# Mutating an antibody against an ArsR family regulator

The target is an ArsR family transcriptional regulator from Bacteroidota.

Target sequence: MTYTKKERFSKRYQYISTLSRALSHPARLAILDYLAQQNQCVSGDITDKIPLSRPTVSQHLQELRKAGLIKGSISGKHVYYCVNAENIKQMEQELHNFLWGLAARAVPCEIGEH

Starting antibody Fv, numbered sequentially along each chain: VH: QVQLQESGAEVMKPGASVKISCKATGYTFTDYYMEWMKQRPGGGLEYIGEIYPRSGSAYYNEKFKGKATFTADTSSNTAYMQLSSLTSEDSAVYYCARIYEPDEYWGQGTTLTVSS VL: DIELTQSPATLSVTPGDSVSLSCRASQSVEYLLHWYQQKSHEPPRLLIKYASVLESGIPSRFSGSGSGTDFTLSINSVETEDFGMYFCGQKIFRTRTFGGGTKLEIK

Predicted complex (target, then binder):
Amino acid sequence: MTYTKKERFSKRYQYISTLSRALSHPARLAILDYLAQQNQCVSGDITDKIPLSRPTVSQHLQELRKAGLIKGSISGKHVYYCVNAENIKQMEQELHNFLWGLAARAVPCEIGEH
Amino acid sequence: QVQLQESGAEVMKPGASVKISCKATGYTFTDYYMEWMKQRPGGGLEYIGEIYPRSGSAYYNEKFKGKATFTADTSSNTAYMQLSSLTSEDSAVYYCARIYEPDEYWGQGTTLTVSS
Amino acid sequence: DIELTQSPATLSVTPGDSVSLSCRASQSVEYLLHWYQQKSHEPPRLLIKYASVLESGIPSRFSGSGSGTDFTLSINSVETEDFGMYFCGQKIFRTRTFGGGTKLEIK
């Protein structure tokens, strides 16, 4: 049996890593902000709001959906998307605890960095 | 000030259901998970699960699936836990808690006694 | 689920003594181990979070150490108000688990 390097780490680290990868592109951040401003799920055809080609936007929507940051629903032959509010809150809580825990345990470094 | 006020003690017969409430004041109820814990005589604490009041979505410890059901009423800022098909093993103190760094708040506890 | 095993089950001490309480996890919880005090008829009170971070308002005679699977709560010079139950707890992912507790009682 062959393990990937990620599987050697806790589920918590794997979860934070997956979330961070999904957020590591400015286009995906812009898409999330746009979707969060809507009162309902919207069509993935958002090239008038996101300055990218339709295929590129579709790829970003897939990455966000795979990471659980957005949900899709089918209406006719179109997929409509909205932010997955429950998953976002869970992700926010895990990131908050991680960063807060780092800051709370950090000590001054004796060897200076510039 | 943040306060979590739980409903009063309950005495129930086996097979019944009970609904314990946790009223939140002093913060935005919909912004935080509400967690539930069980403590049987002898002191051990068990995590039952949590609810996100904004969406009503709940996560349950596998041990309590089918036993506990969480709901939240955002108009009254009150979280609820229903326990079904009560047995003597359900006799315990039940706590609600809001745990989000840097703060941790607990309700005062609700004592449930199940006796025939 | 991650099992937390506390030892000893009971510690009998005289005020002024220094004590150490042990919590061992069945698998690594990293630094996500928290210590609670519980007095009779009260909810748990958080003492230490993330293994070693003292909660606001908790006296400095309390300290925590350890990481991974082995953790220690230390009380330097026990005071009479320190008697009661002590629990460790963790939530490395979605489910919290707690240790069985250590009772600190007057000798």

All structures and binding effects here are computational predictions, not experimental measurements.

## 1. Light-chain Tyr50 to Arg

This mutant is a far poorer predicted binder than the parent sequence. The CDR-L2 tyrosine rests against target Trp100 and Gly101, whereas arginine yields no reliable model of the complex. A flexible, charged side chain probably fits this patch less well than a ring.

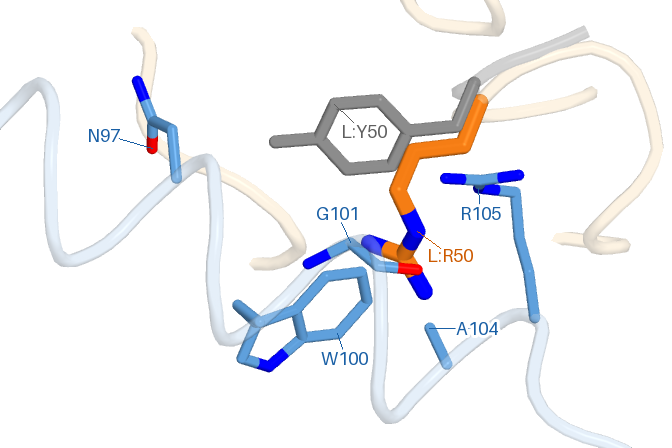
Light-chain Tyr50 to Arg, overlaid on the parent's pose near target Trp100 and Gly101, with the old side chain gray, the new one orange and target residues blue. Dashes in these pictures mark polar contacts in a single prediction; the text goes by what most predictions agree on, which may be fewer bonds.

## 2. Heavy-chain Tyr100 to Leu

Leucine here makes a much poorer predicted binder. The CDR-H3 tyrosine hydrogen-bonds to target Glu92 and lies against Glu92, Gln93 and His96. Leucine has neither ring nor hydroxyl, which may explain why its binding pose is uncertain.

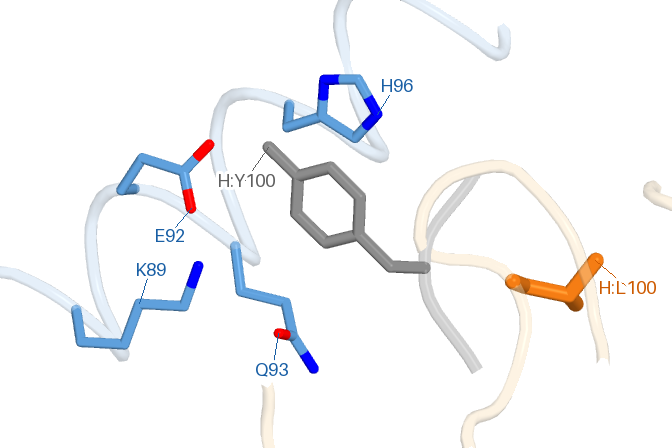
Heavy-chain Tyr100 to Leu, overlaid on the parent's pose near target Glu92, Gln93 and His96.

## 3. Light-chain Leu32 to Asn

The result is a poorer predicted binder. Leucine in CDR-L1 sits against target Arg12, which asparagine only grazes. Light-chain Tyr31 also loses its hydrogen bonds to target Arg12 and Arg105, although light-chain Tyr50 gains contacts. A nonpolar side chain may better suit the arginine's hydrocarbon stem.

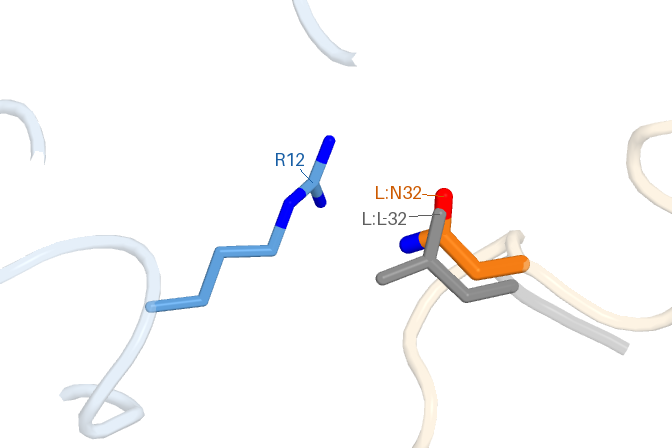
Light-chain Leu32 to Asn, beside target Arg12.

## 4. Heavy-chain Tyr100 to Trp

This mutant is also a far poorer predicted binder, with no dependable pose. Tryptophan is aromatic but bulkier than tyrosine, and lacks the hydroxyl for target Glu92. A ring alone appears insufficient.

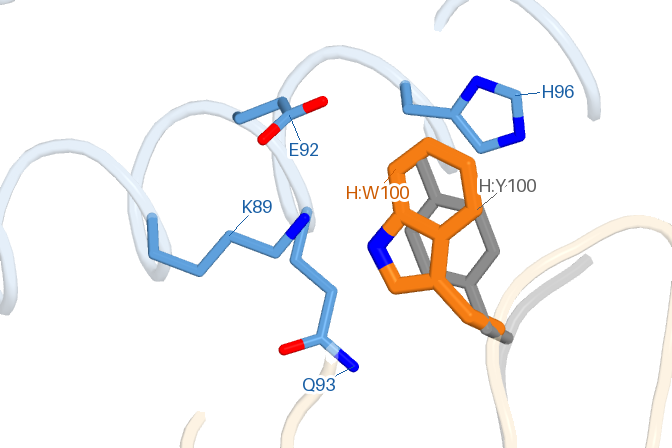
Heavy-chain Tyr100 to Trp, with target Lys89, Glu92, Gln93 and His96.

## 5. Heavy-chain Glu101 to Asn

Asparagine gives a better predicted binder, which becomes the parent sequence. Like glutamate, this CDR-H3 residue makes a backbone hydrogen bond to target His96 and leans on Trp100, but it adds a hydrogen bond to Asn97. Light-chain Tyr50 also gains one to the backbone of target Asn97. The short, neutral amide, able to both donate and accept hydrogen bonds, seems well matched to this spot.

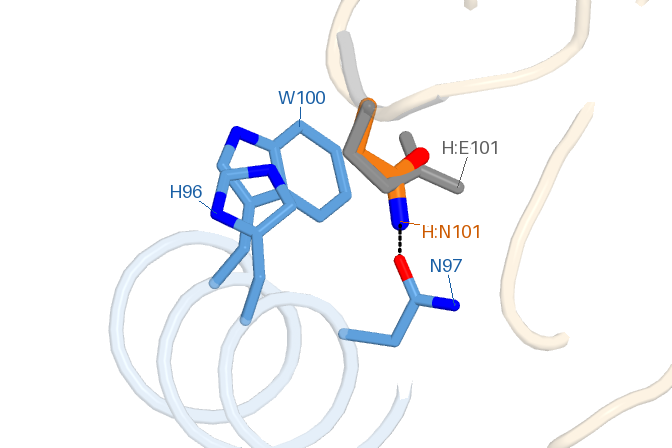
Heavy-chain Glu101 to Asn, with target His96, Asn97 and Trp100.

## 6. Heavy-chain Tyr52 to Trp

This mutant is a better predicted binder and is carried forward. Tyrosine in CDR-H2 contacts target Lys89, while tryptophan spreads across Ala85, Glu86 and Lys89. The larger ring system probably helps by covering more of the helix. Light-chain Ile92 also picks up contact with target Arg12.

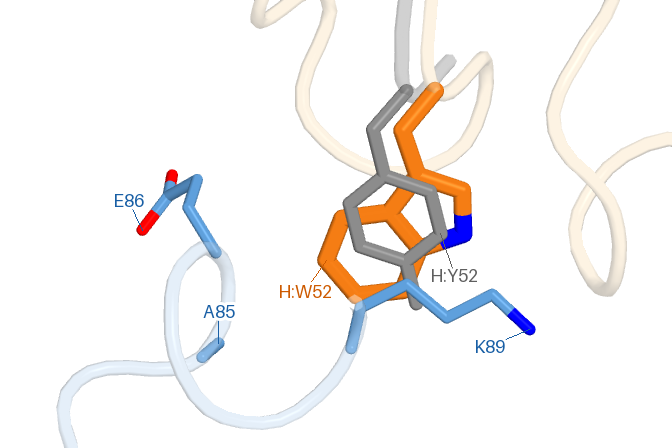
Heavy-chain Tyr52 to Trp, with target Ala85, Glu86 and Lys89.

## 7. Light-chain Arg94 to Lys

Lysine leaves an about equally good predicted binder, and the parent sequence stays. The CDR-L3 arginine lies against target Gln90 and hydrogen-bonds to it, while lysine hardly reaches it. That contact apparently contributes little.

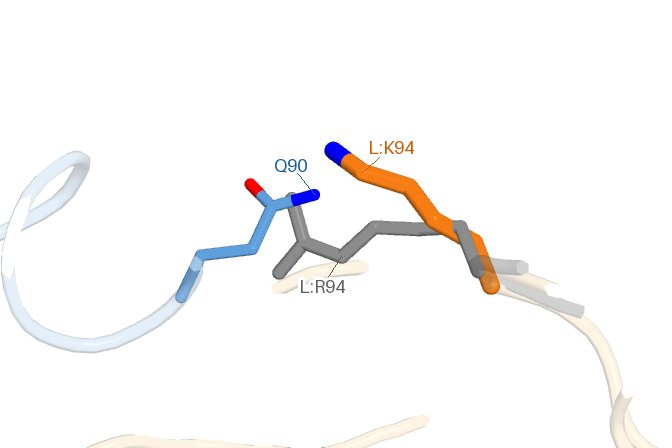
Light-chain Arg94 to Lys, beside target Gln90.

## 8. Heavy-chain Trp52 to Tyr, Ser55 to Phe, Asn101 to Ser and Glu104 to Asp

Together these make a poorer predicted binder. Tyr52 retains target Lys89 but gives up Ala85 and Glu86, and Phe55 contacts target Ala85 where serine met Glu86. Ser101 keeps the contacts with target His96 and Trp100 but loses the hydrogen bond to Asn97. Heavy-chain position 104 has no lasting target contact either way.

Undoing the earlier gains at heavy-chain 52 and 101 is a plausible cause, though the mutations' effects cannot be separated.

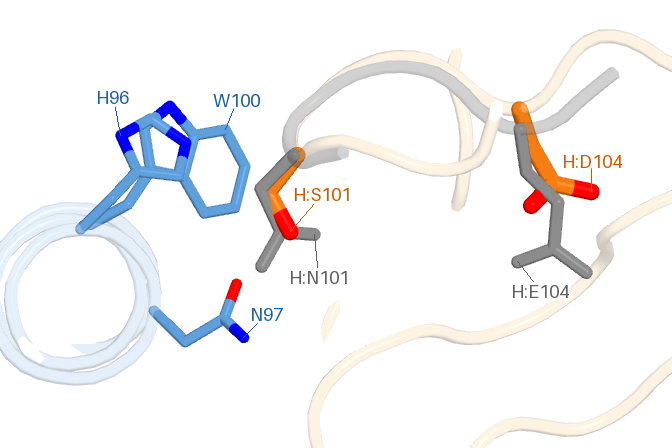
Heavy-chain Asn101 to Ser and Glu104 to Asp, with target His96, Asn97 and Trp100.

## 9. Heavy-chain Tyr33 to Ser

The serine mutant is a much poorer predicted binder. The CDR-H1 tyrosine nestles against target Lys89 and Gln93 and hydrogen-bonds to the backbone of Gln90. Serine offers only a hydrogen bond to Gln93, which seems a poor substitute for the ring's surface and reach.

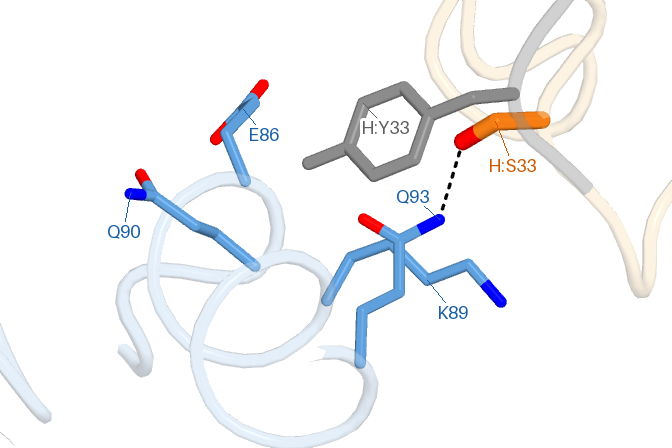
Heavy-chain Tyr33 to Ser, with target Glu86, Lys89, Gln90 and Gln93.

## 10. Heavy-chain Tyr100 to Val

Valine produces a far poorer predicted binder that cannot be placed reliably on the target. It is short, branched and unable to hydrogen-bond to target Glu92 through its side chain. Taken with leucine and tryptophan, this suggests the site needs tyrosine's particular shape and hydroxyl.

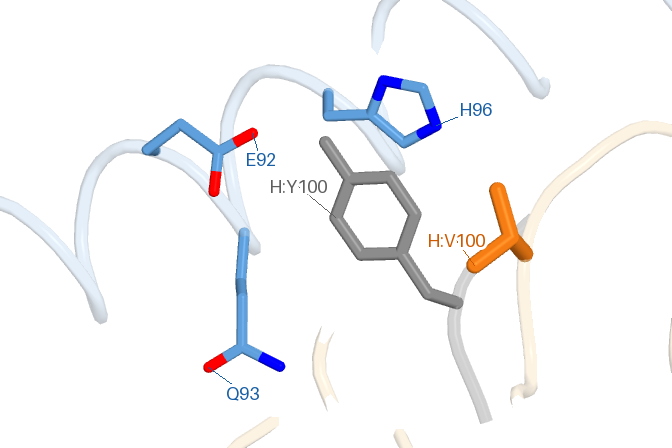
Heavy-chain Tyr100 to Val, with target Glu92, Gln93 and His96.

## 11. Heavy-chain Ser55 to Leu

This mutant is a comparable predicted binder and is not kept. Serine in CDR-H2 touches target Glu86, and leucine extends the contact to Ala85. The extra contact brings no evident benefit.

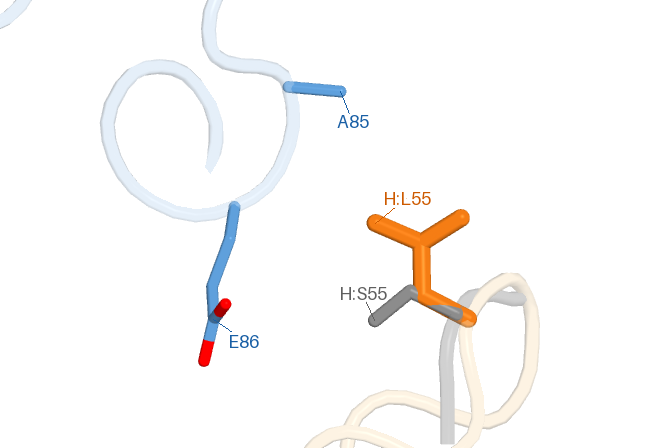
Heavy-chain Ser55 to Leu, with target Ala85 and Glu86.

## 12. Heavy-chain Ala58 to Thr

Threonine makes neither a better nor a poorer predicted binder, so the parent sequence stands. Neither side chain at this CDR-H2 position keeps contact with the target, which fits the lack of effect.

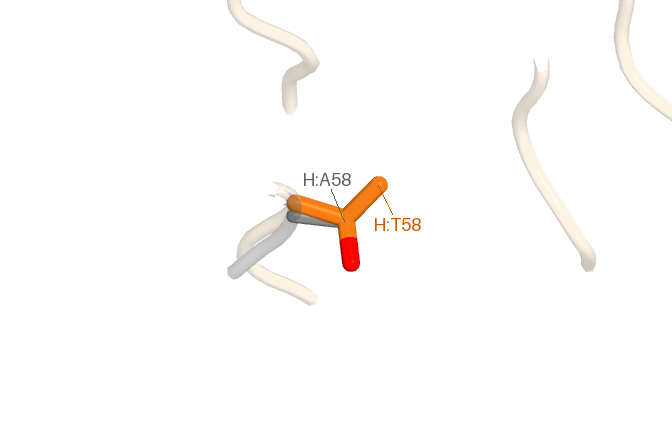
Heavy-chain Ala58 to Thr, with no target residue close enough to draw.

## 13. Heavy-chain Asp31 to His and Ser55 to Leu, light-chain Tyr50 to His and Thr95 to Lys

The combination is a better predicted binder and becomes the parent sequence. Heavy-chain His31 preserves aspartate's backbone hydrogen bond to target Lys89, while Leu55 only brushes target Ala85 and Glu86. Light-chain His50 keeps a ring against target Trp100 and Gly101, trades the hydrogen bond to Asn97's backbone for packing against that residue, and leaves Arg105. Light-chain position 95 has no persistent target contact before or after.

Elsewhere, heavy-chain Tyr33 gains a hydrogen bond to target Gln90, and light-chain Phe93 reaches target Lys11 and Arg12. Heavy-chain Trp52 loses target Glu86, and light-chain Tyr31 loses its hydrogen bonds to target Arg12 and Arg105. These mixed changes do not clearly explain the gain, and no single mutation can be credited. Leu55 alone made little difference.

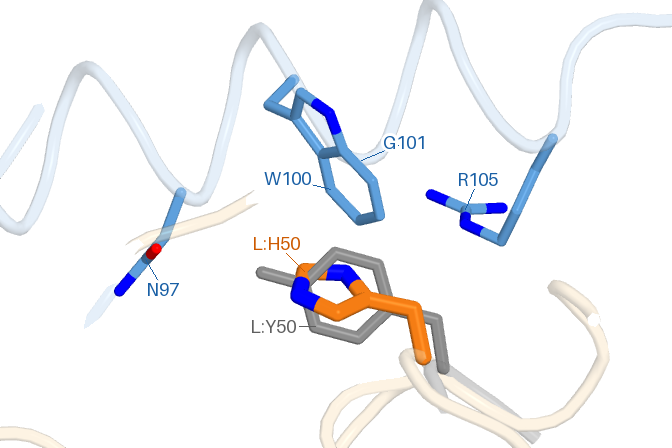
Light-chain Tyr50 to His, with target Asn97, Trp100, Gly101 and Arg105.

## 14. Heavy-chain Trp52 to Thr and Asn101 to His, light-chain Tyr31 to Lys and Ser52 to Arg

This set gives a far poorer predicted binder, without a trustworthy pose. Threonine removes the ring covering target Ala85 and Lys89, and histidine replaces the amide bonded to target Asn97. Both light-chain mutations put positive charge at positions near target Arg105, which tyrosine contacted and serine skimmed. Lost packing and charge repulsion are both plausible, but neither is isolated.

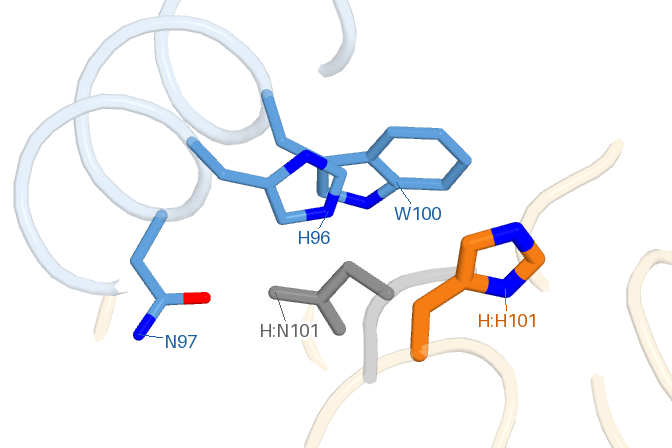
Heavy-chain Asn101 to His, with target His96, Asn97 and Trp100.

## 15. Light-chain Lys49 to Met

Methionine yields a similar predicted binder, and lysine stays. Both side chains at this framework position lie against target Trp100, though light-chain His50 loses contact with target Gly101 in the mutant. A long side chain seems to serve here with or without the charge.

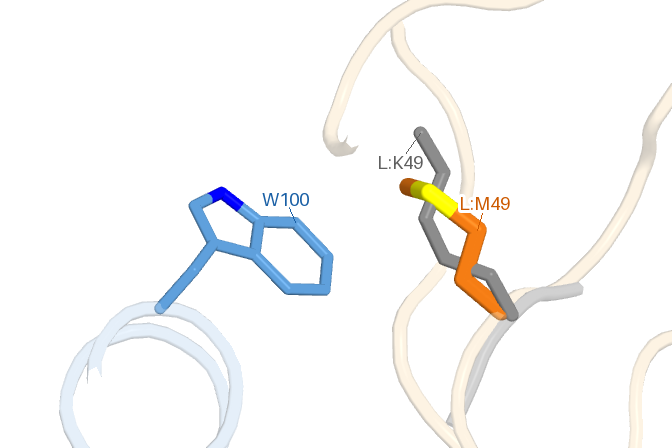
Light-chain Lys49 to Met, beside target Trp100.

## What this target wants

The best design is mutant 13, a far better predicted binder than the start, with a confidently modelled interface. It carries heavy-chain His31, Trp52, Leu55 and Asn101, and light-chain His50 and Lys95.

Final sequence: VH: QVQLQESGAEVMKPGASVKISCKATGYTFTHYYMEWMKQRPGGGLEYIGEIWPRLGSAYYNEKFKGKATFTADTSSNTAYMQLSSLTSEDSAVYYCARIYNPDEYWGQGTTLTVSS VL: DIELTQSPATLSVTPGDSVSLSCRASQSVEYLLHWYQQKSHEPPRLLIKHASVLESGIPSRFSGSGSGTDFTLSINSVETEDFGMYFCGQKIFRKRTFGGGTKLEIK

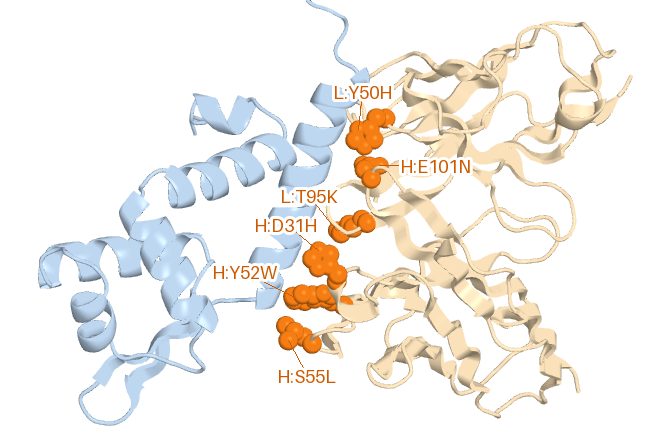
The final complex, with the target pale blue, the antibody pale orange and side chains that differ from the start as orange spheres.

The predictions favor aromatic side chains along the target helix running from Ala85 to Arg105. In the heavy chain, that means Trp52 over target Ala85 and Lys89, Tyr33 against target Lys89 and Gln93, and Tyr100 bonded to target Glu92. They also favor a neutral amide at heavy-chain 101 to pair with target Asn97.

In the light chain, they favor a ring at 50, histidine or tyrosine, against target Trp100 and Gly101, and nonpolar Leu32 against target Arg12. Heavy-chain 55 and 58 and light-chain 49 and 94 tolerate the single mutations tried.

The predictions argue against replacing heavy-chain Tyr100, shrinking heavy-chain Tyr33 to serine, or putting arginine at light-chain 50 or asparagine at light-chain 32.